The surface this nanobody covers on its target, a DUF1569 domain-containing protein from Bacteroidota, is built from helices and loops rich in nonpolar side chains and histidines. The binder's CDR1, CDR2 and framework meet one helical stretch, while its long CDR3 reaches across to neighboring helices and loops.

Target sequence: MESLFDPKGTQDIIERINKLQPTALSQWGKMTVGQMLEHCQGPLKVAFGEIQIKRGLMGLLFGKMAKKTLVSRRPFDHNLPTTKEFIVKHEPEFEKAKAELINSIARFSKGPSTIKNLKHPFFGHMTEKEWDTAQWKHLDHHLRQFGV

Starting binder: EVQLLESGGGLVQAGDSLRLSCAASGRTSTRLAMGWFRQAPGKEREFVAAINWIDGGTYYADSVKGRFTISRDNAKNTVYLQMNSLKPEDTAIYYCAAFVETVGFGTPDDNGFHYWGQGTQVTVSS

In silico complex, binder last:
Amino acid sequence: MESLFDPKGTQDIIERINKLQPTALSQWGKMTVGQMLEHCQGPLKVAFGEIQIKRGLMGLLFGKMAKKTLVSRRPFDHNLPTTKEFIVKHEPEFEKAKAELINSIARFSKGPSTIKNLKHPFFGHMTEKEWDTAQWKHLDHHLRQFGV
Amino acid sequence: EVQLLESGGGLVQAGDSLRLSCAASGRTSTRLAMGWFRQAPGKEREFVAAINWIDGGTYYADSVKGRFTISRDNAKNTVYLQMNSLKPEDTAIYYCAAFVETVGFGTPDDNGFHYWGQGTQVTVSS
């Protein structure tokens, strides 16, 4: 189920995370598995209000268009850029990053009330369903990046 | 992995016109917008103009409205900047930039674009 608000969808994502090994290699891009596990926490922290992202001129001008691509059914292309706030330049400890990601996913899966503000700083207003789709799609993308 | 190549810069006199071109190559299928920035000596890079690649909408800095026009040629993967009524204050290195789809929920870099050209010099003498 392509949803983190569905227990089956959450279970499927967590089971995929639990298949990762500290030595897993990416199928594309340059991140280590530890870096990926920390990177994936960023968008969840935005939903919780724990990370602030600047809207900037480009969010004002292009945020709605970028939202449409984010929440579409089309998978992300490989090697797309990400925000500076989500770039991980150090090497995280694998088990810690994994546990933190699983805890964040479990928190988000409690439902739409975990989203502090439906208005995304860059993309503008997003429905509860759009938040769910974007989070699931982002996690699915990076899990596939590492073969799980 | 979008490569951007600017051309068309040069030395002109105040009141003259120039047309800048920027050809994009590489993975252009994810491109959502293209734009122009400029950087004068000793100053920070500033926004000049942008075009929404999907719907053709255009946006301009107040300092260039009415004088500059951004346009595109989808078949050539090229964006243009027509600069009319040039002033000495327009002297700068002009950079082409591309805004693309992103993974995750964030913004691009501090200037809001992901890929940048090497720049082309425009010098306007009085």

Every structure and binding effect here is a computational prediction, with no experimental measurement behind it. Numbering runs sequentially along each chain, without an antibody scheme. Mutations are always in the binder, and each trial builds on the best design so far, called the baseline.

## Trial 1

Our calculations indicate that N52I, F105Y and H114L together disfavor complex formation. In the baseline, the binder's N52 rests on target F62 and M65, H114 on target P81, and F105 in a pocket including target P43, L70, F123 and W131. A tyrosine hydroxyl may be costly to bury there, but the variant has no reliable placement to test that idea.

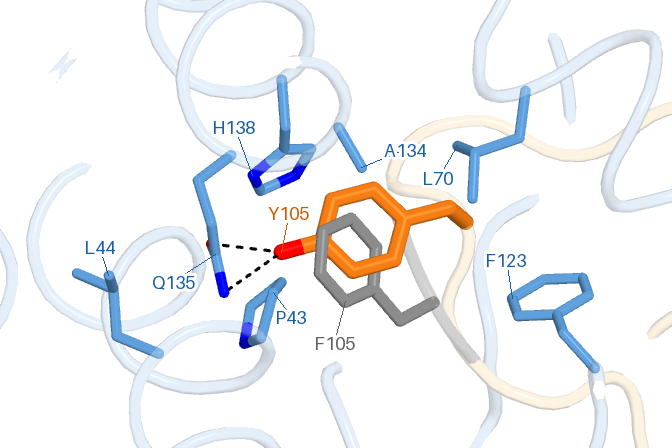
F105Y near target P43, L70, F123 and H138, with the old side chain gray, the new one orange and target residues blue. Each close-up shows one of several predicted models, with close polar atoms joined by dashes; some don't hold up in repeat predictions, and the text doesn't count them.

## Trial 2

In the model, A50M with G112I renders the binder less sticky toward the target. The binder's A50 sits against target F62, and G112 only grazes target M58. Both mutations add bulk, so crowding is plausible, though the binding arrangement becomes too uncertain to show it.

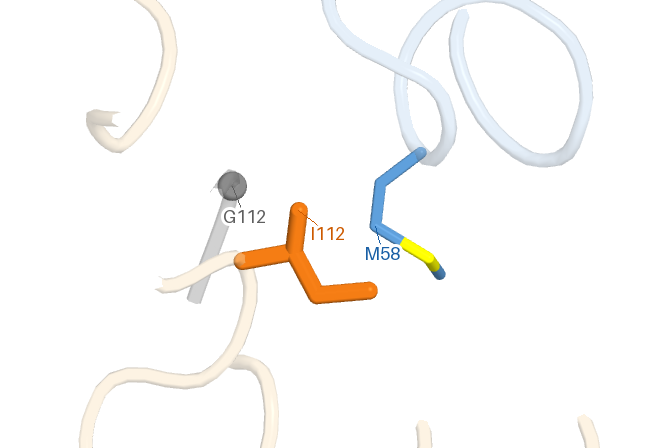
G112I beside target M58.

## Trial 3

Compared with the baseline, F99Y with G104T is predicted to reduce affinity. The binder's F99 lies against target F62, A66 and F122, while G104 skims target P43, H138 and their neighbors. The variant cannot be placed with confidence. Threonine may need more room than glycine leaves, or the tyrosine hydroxyl may suit its nonpolar surroundings poorly.

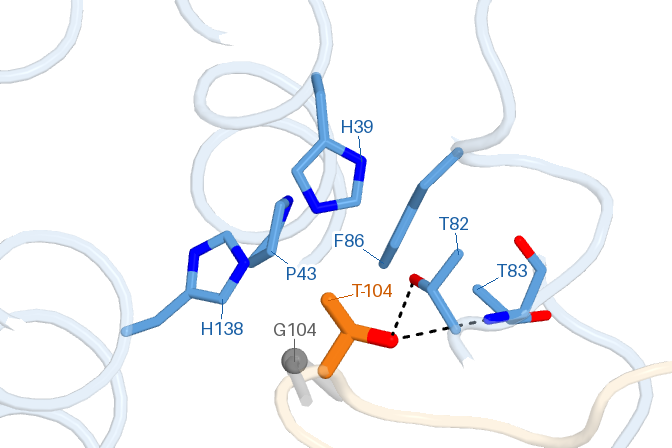
G104T among target H39, P43, T82, F86 and H138.

## Trial 4

Calculations suggest that A33E, Y59W and F105Y disfavor binding. The binder's A33 and Y59 both touch target F62, so this set brings a charge and a larger ring to a greasy patch. No dependable complex emerges. F105Y has now appeared in two losing variants, though never alone.

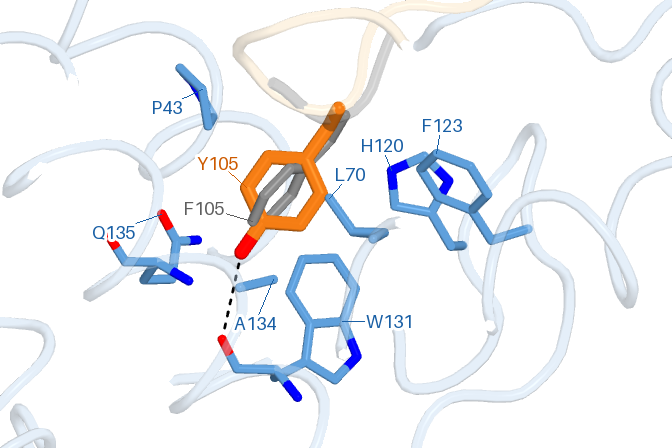
F105Y with target P43, L70, H120, F123 and W131.

## Trial 5

R27H, L32K and G106L make the modelled binder less sticky. In the baseline, its R27 hydrogen-bonds to the backbone of target H78, L32 leans on target M65 and A66, and G106 brushes target T83 and F86. The new contacts are unresolved, so the shorter side chain at 27, charge at 32 and bulk at 106 all remain suspects.

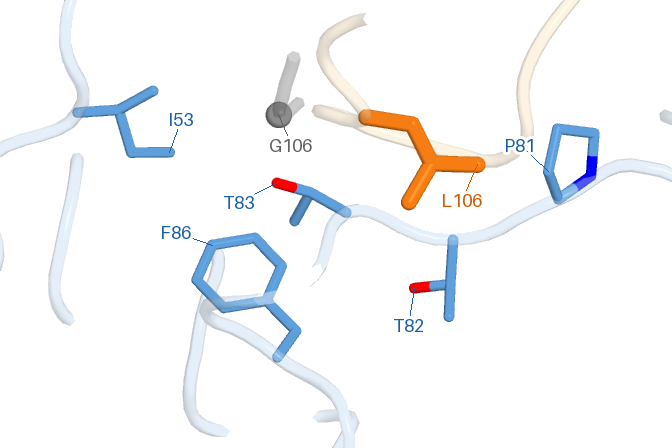
G106L near target I53, P81, T83 and F86.

## Trial 6

T102V, V103I and F105L are predicted to enhance affinity over the baseline, and all three carry forward. The binder's V102 meets target F123, where threonine met P81. I103 keeps target F76, L80 and H141 and trades H142 for H138, losing valine's backbone hydrogen bonds to P81 and T82. L105 retains most of the pocket, exchanges target L70 for M126, and gains a backbone hydrogen bond to target H120. The binder's R27 loses its bond to target H78.

The CDR3 tip seems to settle differently, with aliphatic side chains fitting well enough to offset the lost bonds. No single mutation can claim the gain.

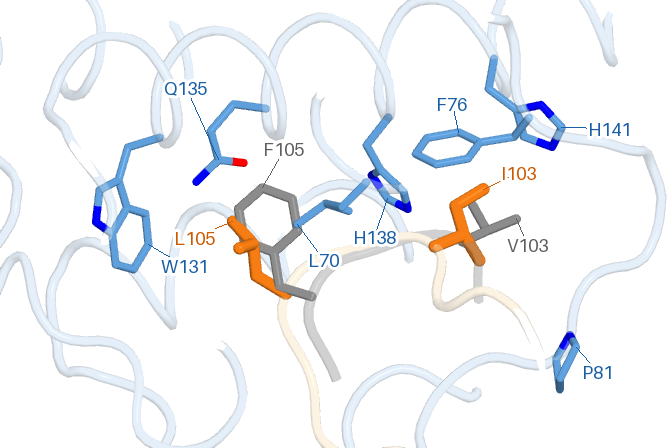
F105L and V103I among target L70, F76, W131, H138 and H141.

## Trial 7

Our calculations indicate that L32V, I103T and N111H strongly disfavor complex formation. The binder's L32 had reached target M65, A66 and T69, while N111 scarcely met target M58. Threonine at 103 offers less nonpolar surface to target F76 and L80, a possible cause, but there is no trustworthy complex to inspect.

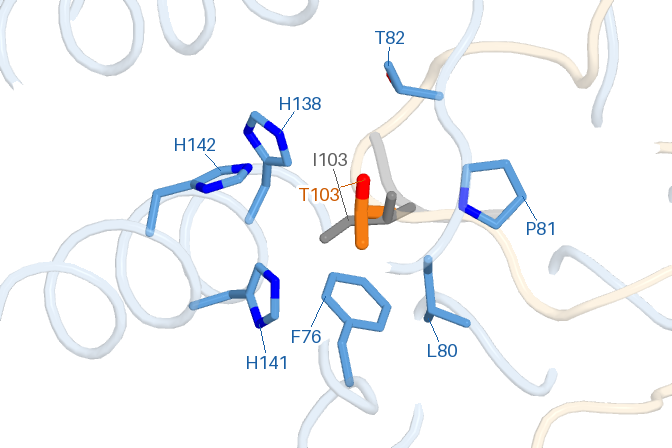
I103T near target F76, L80, H138 and H141.

## Trial 8

With L32Q, I51M and N111D, the modelled binder is about as sticky as before, and the baseline stays. Its Q32 keeps target M65, gives up A66 and hydrogen-bonds to T69, perhaps an even trade of packing for a polar bond. Position 51 has no lasting target contact either way, and 111 still only grazes target M58. The binder's T107 gains a backbone hydrogen bond to target T83.

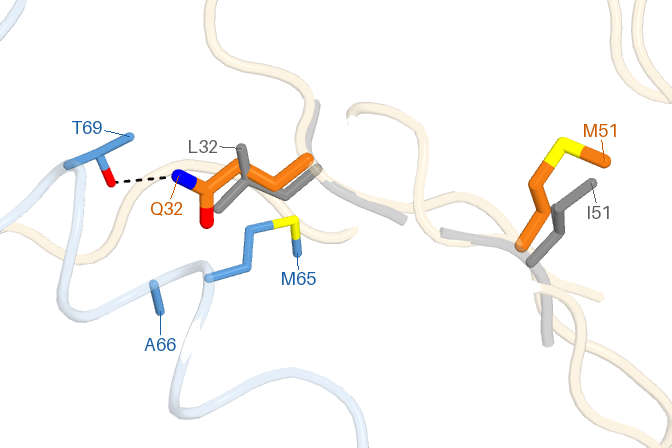
L32Q and I51M, with target M65, A66 and T69.

## Trial 9

Relative to the baseline, I103L, G104S and G106S are expected to reduce affinity. The binder's L103 loses target L80, while S104 presses on target P43 and H138, and S106 on target T83 and F86. Elsewhere, binder L105 gains target L70 and T107 bonds to target T83, but Y115 leaves target P81. Added contacts need not help: the serines may strain a loop shaped around glycine, or leucine may fit less well.

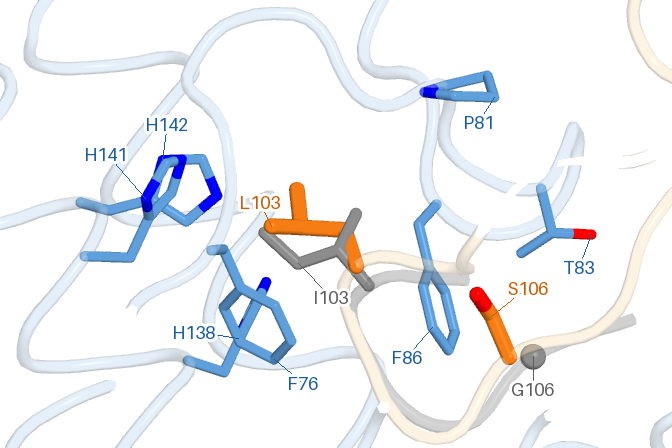
I103L and G106S near target F76, T83, F86 and H138.

## Trial 10

I51M with T107H is calculated to disfavor binding. The binder's M51 remains clear of the target. Where T107 made only glancing contacts, H107 lies against target I53 and F122 and forms backbone-mediated hydrogen bonds with target K54 and T83. Binder Y115 again leaves target P81. These contacts look mostly helpful and do not explain the decline.

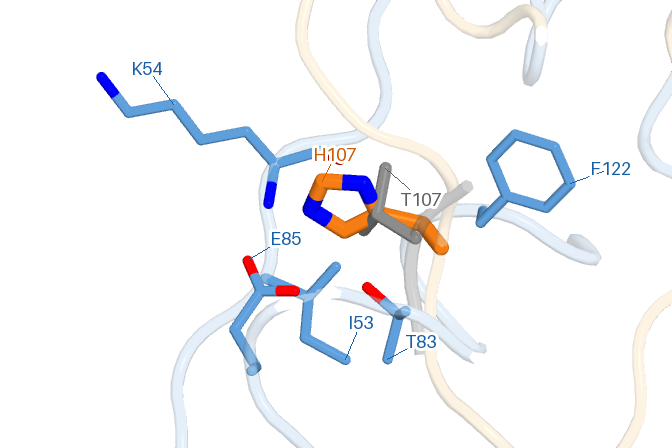
T107H among target I53, K54, T83, E85 and F122.

## Trial 11

F99K, V102T and I103D render the binder far less sticky in the model, and it sits differently on the target. Its K99 touches target M58 and F62, losing A66 and F122. T102 and D103 abandon the patches around target F123 and F76 and merely brush target N79. Burying charge means shedding water at a high cost, which may explain the rearrangement.

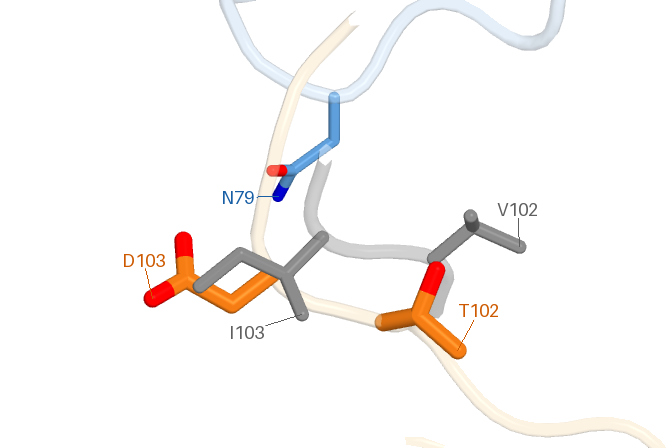
I103D and V102T near target N79, with the old binder laid onto the new pose.

## Trial 12

Compared with the baseline, T30D with V100I is predicted to reduce affinity sharply. The binder's T30 sits against target D77 and L80, and V100 against target P81. Aspartate could repel D77, and isoleucine could crowd P81, but the variant's position is too uncertain to tell.

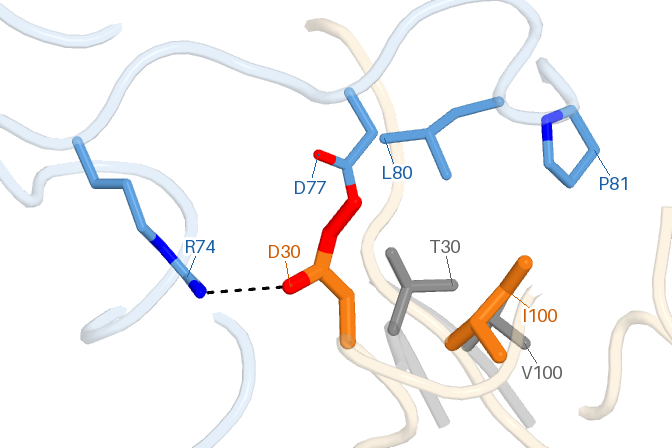
T30D and V100I near target R74, D77, L80 and P81.

## Trial 13

Calculations indicate that T30W, G106W and N111F strongly disfavor complex formation. Large rings replace the binder's T30, beside target D77 and L80, and its G106 and N111, which make only slight contact. No convincing arrangement is found. Slight contact need not mean spare room, especially at a glycine lying along target T83 and F86.

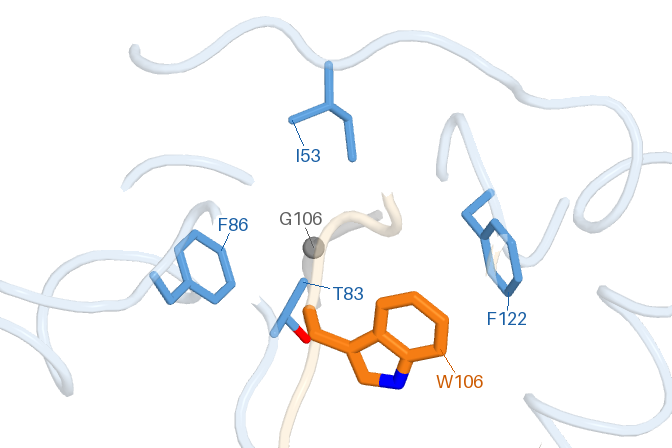
G106W near target I53, T83, F86 and F122.

## Trial 14

L32Q with F99L makes the modelled binder much stickier, and the pair enters the baseline. Its Q32 again keeps target M65 and swaps A66 for a hydrogen bond to T69. L99 holds target F62 but releases A66 and F122, and binder D110 now nestles against target K84.

L32Q was part of a neutral set in trial 8, which hints that F99L, or the pairing, matters. The smaller leucine may let the surfaces settle together, although the contacts alone do not account for so large a gain.

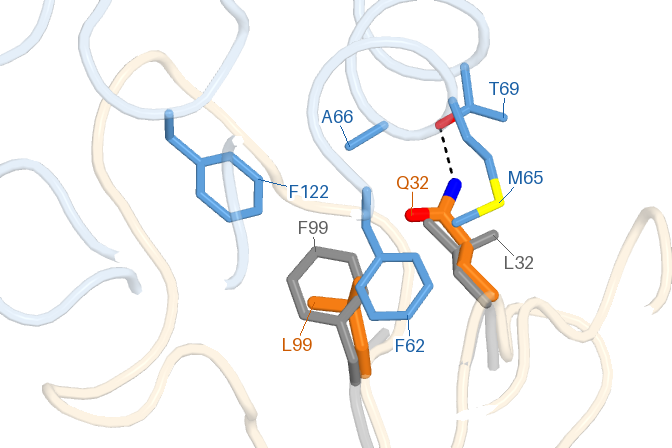
L32Q and F99L with target F62, M65, A66, T69 and F122.

## Trial 15

N52Q with L105I is predicted to reduce affinity greatly against the baseline. The binder's Q52 keeps target F62 and M65 and adds a hydrogen bond to the backbone of target L61. I105 gains target V46 but loses F123, M126, A134 and Q135. Isoleucine branches nearer the backbone than leucine and may fill this pocket poorly.

The binder also gains contacts with target H78, P81 and T82, but loses its R27 salt bridge to target D77, its Q32 bond to target T69 and its V102 contact with target F123.

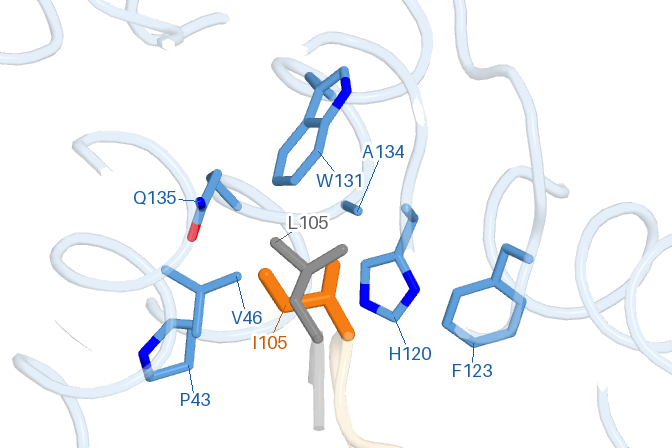
L105I among target P43, V46, H120, F123 and W131.

## Trial 16

Our calculations suggest that I54R, G104A and L105G strongly disfavor binding. The binder's I54, which rested on target M65, becomes charged, and G104 gains a methyl group. Glycine at 105 leaves no side chain for the pocket around target F123 and W131. That is a likely contributor, though the complex cannot be modelled reliably.

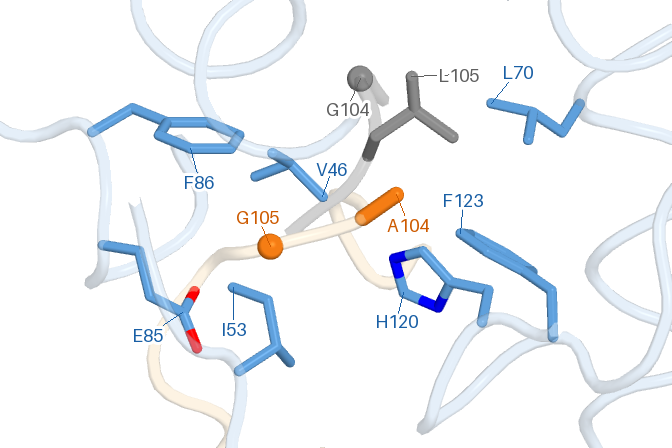
L105G and G104A near target V46, L70, H120 and F123, with the variant laid onto the earlier design's pose.

## The resulting design

The best design comes from trial 14 and carries L32Q, F99L, T102V, V103I and F105L. It is predicted to bind far better than the start, with moderate confidence in its interface.

Final binder: EVQLLESGGGLVQAGDSLRLSCAASGRTSTRQAMGWFRQAPGKEREFVAAINWIDGGTYYADSVKGRFTISRDNAKNTVYLQMNSLKPEDTAIYYCAALVEVIGLGTPDDNGFHYWGQGTQVTVSS

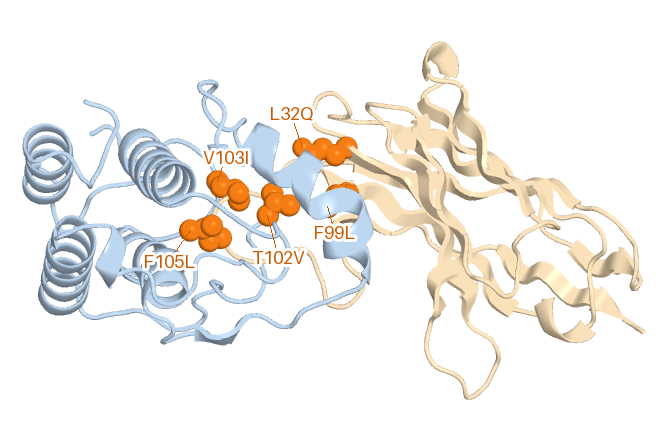
The final complex, with the target pale blue, the binder pale orange and side chains that differ from the start as orange spheres.

## What this target wants

The predictions favor a nonpolar CDR3 tip of the right shape: leucine at binder position 105 in the pocket of target P43, F123, M126 and W131, isoleucine at 103 against target F76, H138 and H141, and valine at 102 against target F122 and F123. They also favor keeping glycine at 104 and 106, since every variant replacing either fares worse.

A second nonpolar patch, from target L57 to M65, is covered by binder A33, F47, A50, N52, I54, Y59, L99 and F113, with leucine at 99 and small residues at 33 and 50 in the favored design. Polar contacts complete the interface: binder R27 with target D77, Q32 with target T69, T107 with target E85, and D110 with target K84.

The predictions argue against charge on the nonpolar patches, bulk at the glycines or position 30, and tyrosine, isoleucine or glycine at 105. Because the mutations always come in groups, each preference for a single position remains an inference.